Interviewer: A phenylalanine on a target helix lies amid the site we are discussing, on an HD domain-containing protein from Algoriphagus aquimarinus.

The target sequence is: MQGYRTLRKRVLSNLEANLPKSLTYHALDHTLDVLNVCNQYIRREKLSEEDRYLLRMGAIVHDMGFLKGSSNHEEVGAGMAEIIMKDLGVKPKAIEQVKGLVMATKIPQSPKNHLQRIICDADLDYLGRQDYPEISEKLFEELKNMNVISTPQQWKDLQINFLKAHQYHTPFAIKNREPQKQIWLKKLLAS

The starting minibinder, 63 residues long, is: QTPEEAAREFRRLVREFIRLAKQGVPPDSPEMRRILAAIDAFLARNPDYLFAFFIIRFAYGSR

How does the binder meet that phenylalanine?

Designer: It is target F162, and I55, F58 and A59 on the binder's third helix rest against it. The binder's first helix reaches target N147, V148 and D157. Every structure and binding outcome here is computed, and none is measured.

Interviewer: We compare each design with the best so far, the reference. What does D48E, in the third helix, do?

Designer: It is computed to be neutral, so the reference stays. Either acid only grazes target S70, S71 and M146, and the extra length seems to add little.

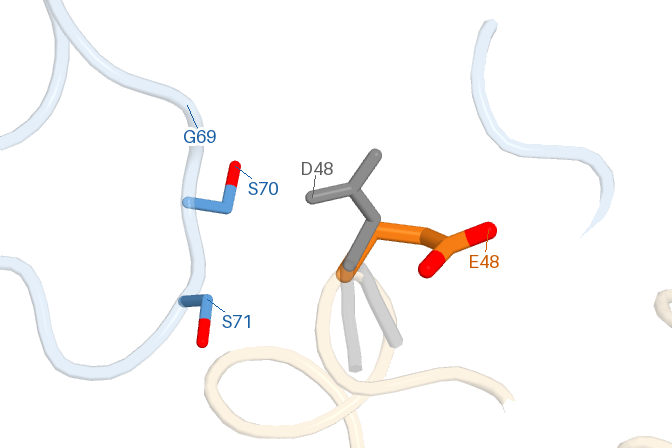
D48E beside target G69, S70 and S71, with the old side chain gray, the new one orange and target residues blue. In every panel, a dashed line is a polar contact in that particular model; the description keeps to bonds found in a majority of the models.

Interviewer: And A7L, in the first helix?

Designer: That swap is computed to be strongly unfavorable. Alanine sits against target N147, whereas the leucine design has no reliable placement. There may be too little room for it.

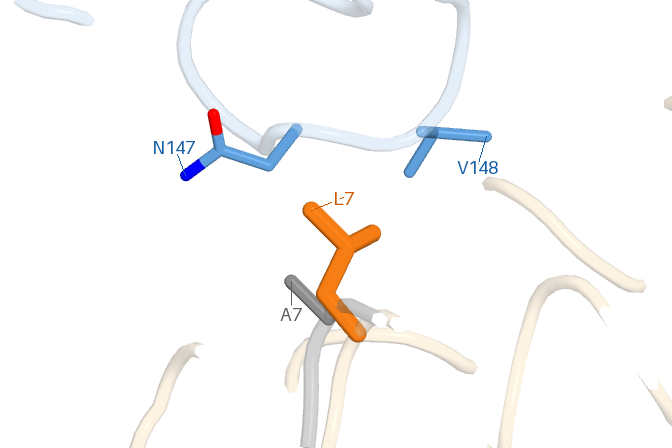
A7L with target N147 and V148.

Interviewer: What about F58M, in the third helix?

Designer: The prediction is sharply unfavorable. The ring nestles among target I107, P108, F162, A165 and H166, and with methionine the binding arrangement is uncertain. A flexible chain probably cannot replace that broad, flat surface.

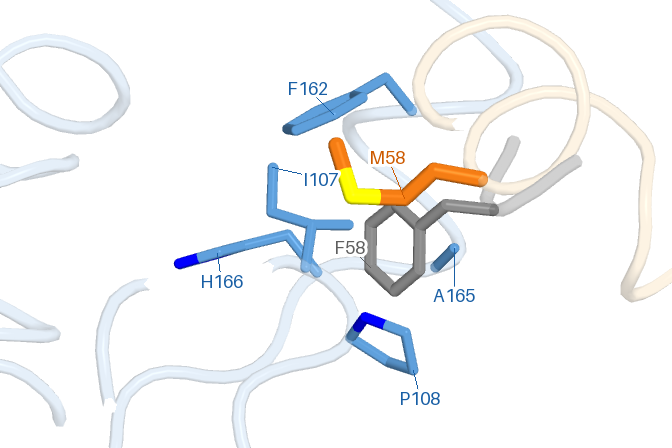
F58M laid onto the reference pose, with target I107, P108, F162, A165 and H166.

Interviewer: How does K22S, in the first helix, fare?

Designer: It is computed to be unfavorable. Lysine forms a salt bridge with target D157, while serine makes no lasting contact. Binder Y60 also loses its hold on D157 and its hydrogen bond to target L158's backbone, so the lysine may steady this whole patch.

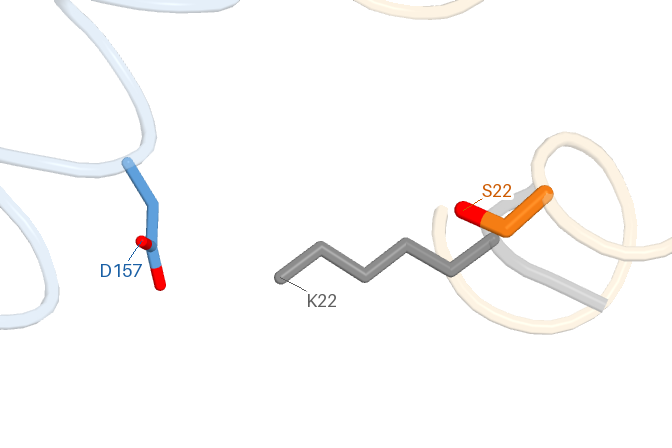
K22S with target D157.

Interviewer: And I56L, on the third helix?

Designer: Unfavorable, by computation. Isoleucine only brushes target V148, whereas leucine packs against target L158, and binder P47 gains a backbone hydrogen bond to target S71. These gains don't explain the result.

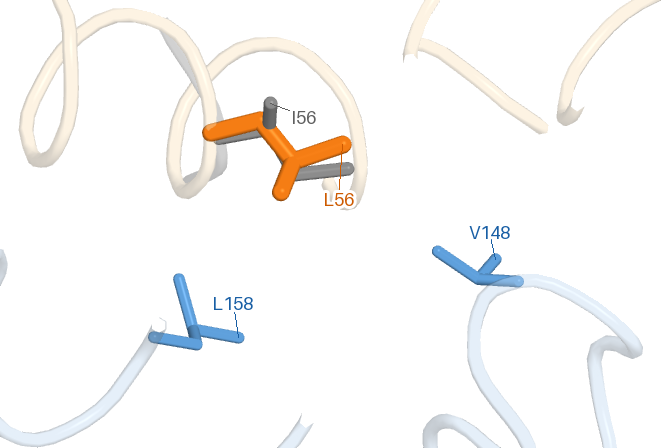
I56L with target V148 and L158.

Interviewer: What happens with R11Y, P47L, A52W and Y60R together?

Designer: The set is computed to be highly unfavorable, and no dependable complex emerges. In the reference, R11 hydrogen-bonds to target N147's backbone, P47 skims target S71, A52 touches target V148, and Y60 hydrogen-bonds to target D157 and L158. Lost bonds or crowding could be responsible, but no single swap can be blamed.

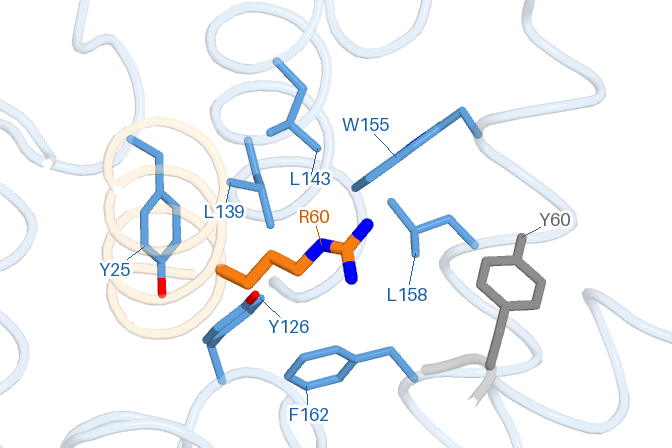
Y60R laid onto the reference pose, with target residues including W155, L158 and F162.

Interviewer: What of Y49K, early in the third helix?

Designer: It comes out about even in the prediction and isn't kept. Lysine packs against target M146, which tyrosine hardly reaches, and binder L50 gains contact with target N72. Binder R11 loses its bond to target N147, perhaps cancelling those gains.

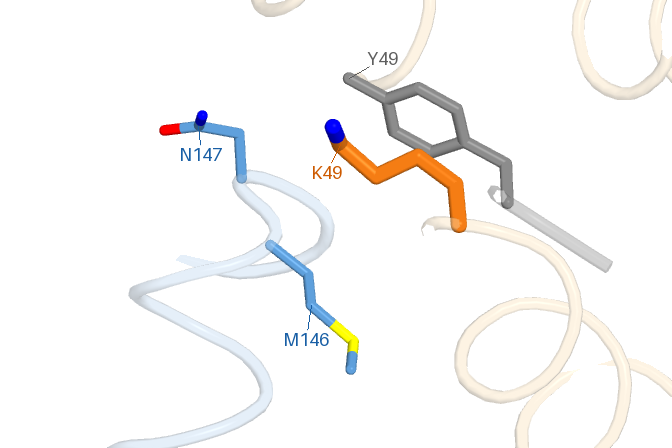
Y49K with target M146 and N147.

Interviewer: And next door, L50Q?

Designer: This one is computed to be strongly favorable and becomes the reference. Leucine simply leans on target S71. Glutamine keeps that contact and adds hydrogen bonds to S71 and the backbone of target N72, so an amide appears to suit this polar loop.

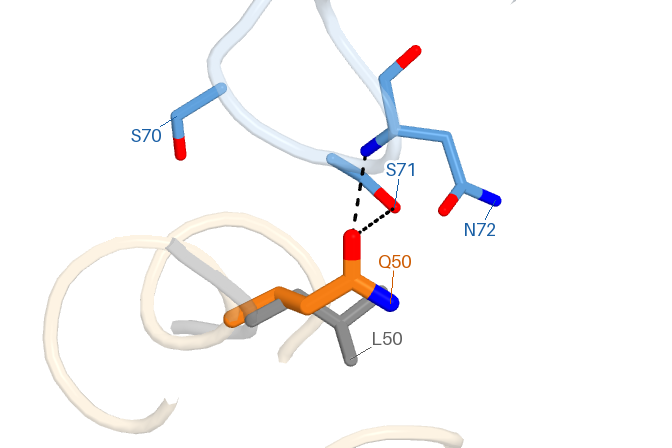
L50Q with target S70, S71 and N72.

Interviewer: With Q50 in place, what does F51L do?

Designer: Its computed effect is very unfavorable. Phenylalanine lies against target H26, F66 and H73, while the leucine design finds no convincing fit. Those rings may need a larger, aromatic partner.

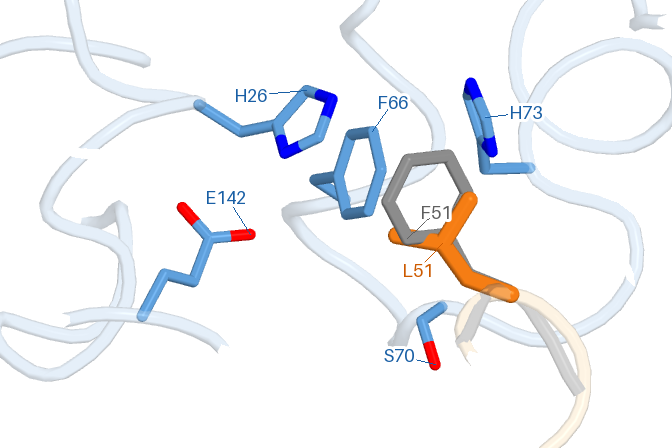
F51L laid onto the reference pose, with target H26, F66, S70, H73 and E142.

Interviewer: Back at position 49, how about Y49M?

Designer: It is computed to be unfavorable. In this reference the tyrosine rests on target V148, and methionine only grazes target M146 and N147. The lost packing is a plausible cause.

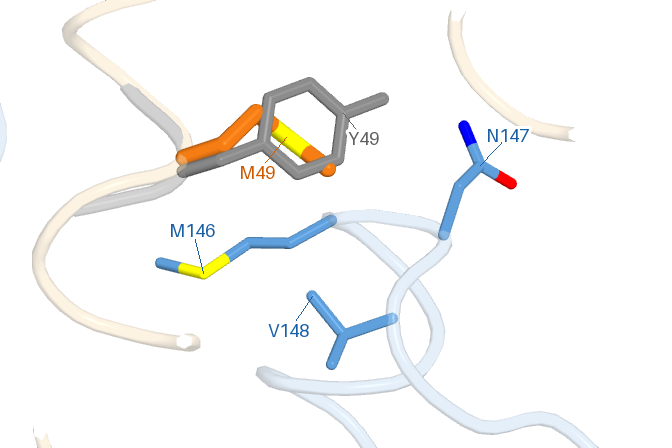
Y49M with target M146, N147 and V148.

Interviewer: What does F58P give?

Designer: A heavily unfavorable prediction, without a trustworthy pose. Proline removes the ring from the pocket around target P108 and F162, and may also distort the binder's helix.

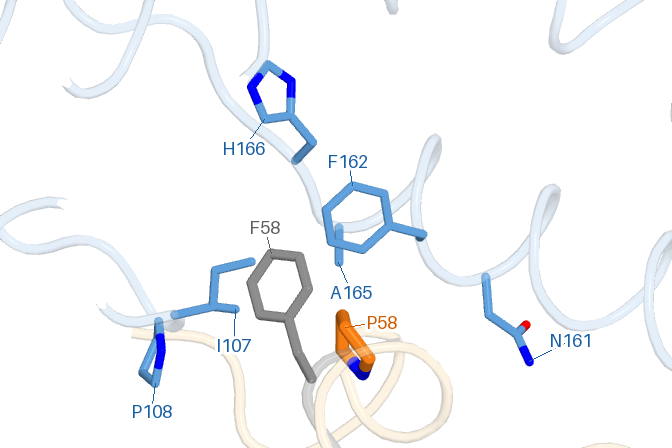
F58P with target I107, P108, N161, F162, A165 and H166.

Interviewer: And F58H?

Designer: Histidine, too, is computed to be strongly unfavorable, leaving the binder's position unresolved. It is aromatic, but smaller and more polar. Taken with methionine and proline, it suggests that target I107, P108 and F162 prefer a large nonpolar ring.

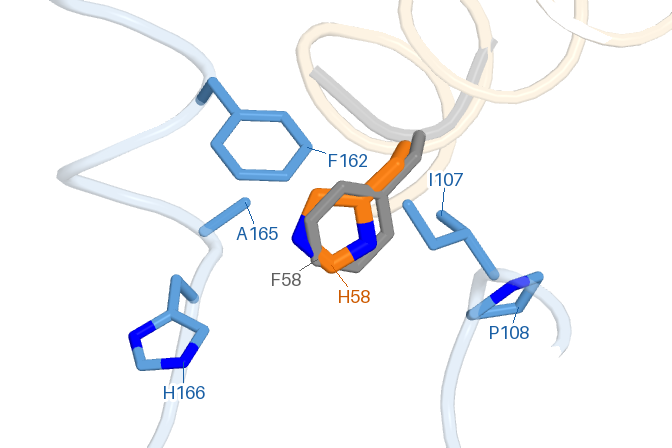
F58H with target I107, P108, F162, A165 and H166.

Interviewer: One residue along, what about A59L?

Designer: That design is computed to be very unfavorable. Alanine tucks against target N161 and F162, and leucine yields no credible arrangement. The helices probably approach too closely for it.

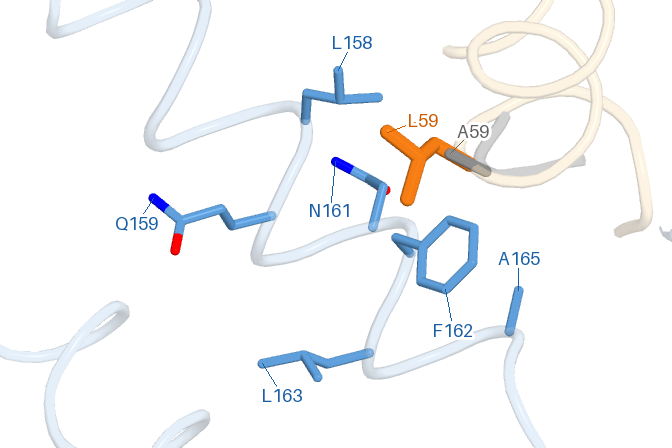
A59L laid onto the reference pose, with target residues including L158, N161 and F162.

Interviewer: How does K22T compare with the reference?

Designer: It is computed to be unfavorable by a wide margin. Like serine, threonine gives up the salt bridge to target D157, and binder Y60 again loses its hydrogen bonds. A short hydroxyl side chain apparently cannot replace lysine's reach and charge.

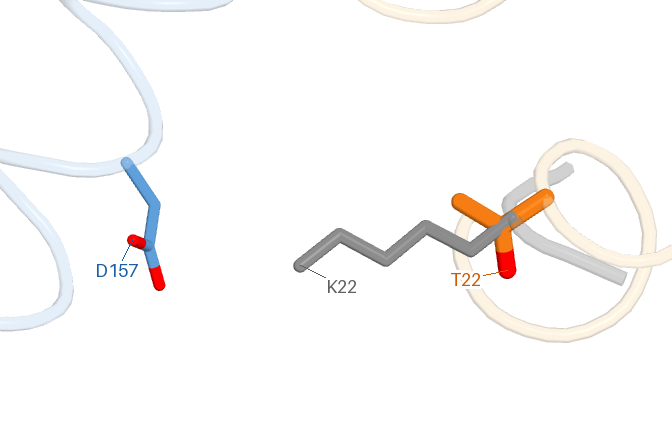
K22T with target D157.

Interviewer: Suppose F51M, F54V and I55A come with R63Y, at the binder's tail?

Designer: Together they are computed to be severely unfavorable, with no settled pose. They replace the side chains of F51 against target H26, F66 and H73, F54 against target K106, and I55 against target L139, L158 and F162. R63 has only glancing contact. Reduced packing is a likely cause, though the swaps cannot be separated.

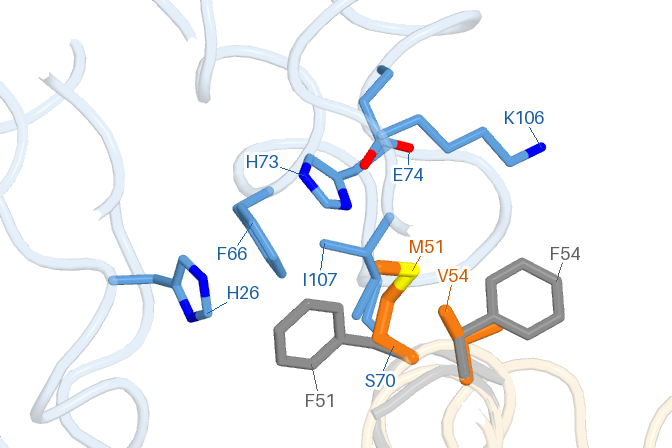
F51M and F54V laid onto the reference pose, with target residues including H26, F66, H73 and K106.

Interviewer: And A59V?

Designer: The computed result is strongly unfavorable. Valine is smaller than leucine, yet it also leaves the complex uncertain. The space by target N161 and F162 seems to admit little beyond alanine's methyl group.

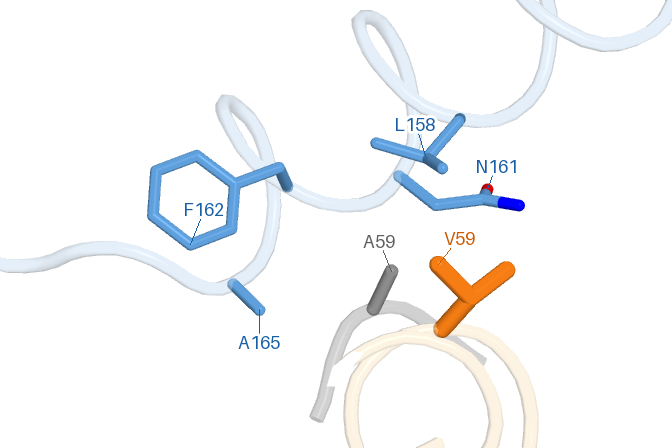
A59V with target L158, N161, F162 and A165.

Interviewer: What about F54D, midway along the third helix?

Designer: It is computed to be favorable and is carried forward. Phenylalanine packs against target K106, while aspartate only brushes K106 and I107. Binder A7 also loses contact with target N147, and Q50 its bond to target N72. An acid near lysine may help electrostatically, but the contacts don't establish why this design improves.

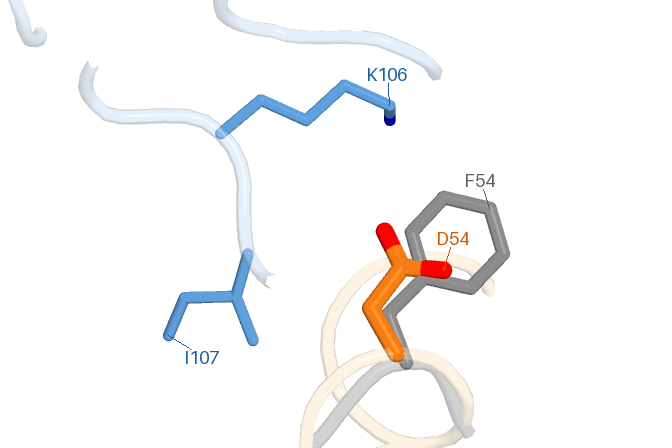
F54D with target K106 and I107.

Interviewer: How do D48E, F51Y, A52V and I55R fare together?

Designer: The combination is computed to be favorable, making it the reference. E48 goes from glancing contact to a backbone hydrogen bond with target S70. Y51 keeps target H26 and F66, trades H73 for S70 and M146, and hydrogen-bonds to E142. V52 meets target L143 and M146 instead of V148. R55 keeps target F162 but exchanges L139 and L158 for I107. Binder A7 also regains target N147. Keeping a ring while adding a hydroxyl may help, but the credit belongs to the set.

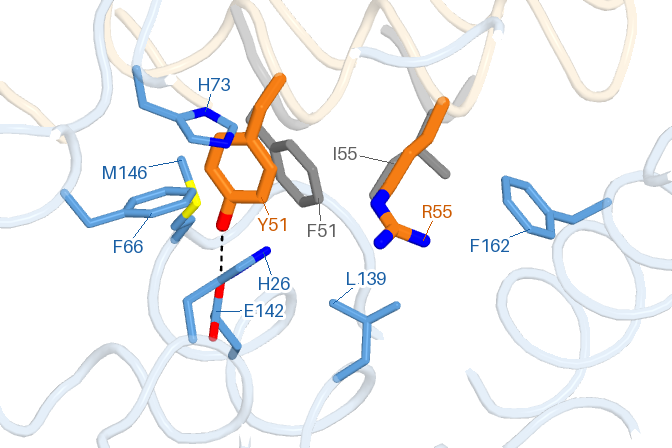
F51Y and I55R with target H26, F66, H73, L139, E142, M146 and F162.

Interviewer: Which design is best overall?

Designer: That one, carrying D48E, L50Q, F51Y, A52V, F54D and I55R. It is computed to be far more favorable than the start, with a confidently predicted interface. Here D54 does form a salt bridge with target K106, while Q50 is no longer among the main contacts.

Its sequence is: QTPEEAAREFRRLVREFIRLAKQGVPPDSPEMRRILAAIDAFLARNPEYQYVFDRIRFAYGSR

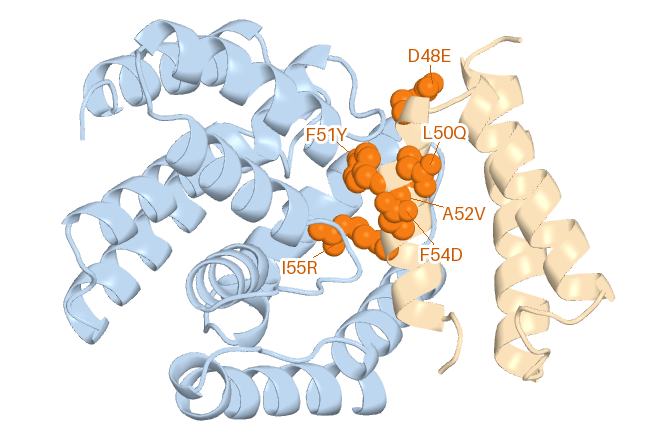
The whole final complex, with the target pale blue, the binder pale orange and side chains that differ from the start as orange spheres.

Interviewer: So what does this target want from a binder?

Designer: The predictions favor a helix presenting phenylalanine at 58 to the pocket by target F162, and an aromatic ring at 51 to target H26 and F66. They favor alanine at the close approaches, 7 and 59, and complementary charges: lysine at 22 for target D157 and aspartate at 54 near target K106. Glutamine is preferred over leucine at 50, beside the polar loop, while binder R11 and Y60 supply hydrogen bonds to the target backbone. E48, Y51, V52 and R55 are supported only as a group.

The predictions argue against enlarging those alanines, replacing F58, putting leucine at 51 or shortening K22 to serine or threonine. They also warn, through I56L, against assuming that an added contact improves a design.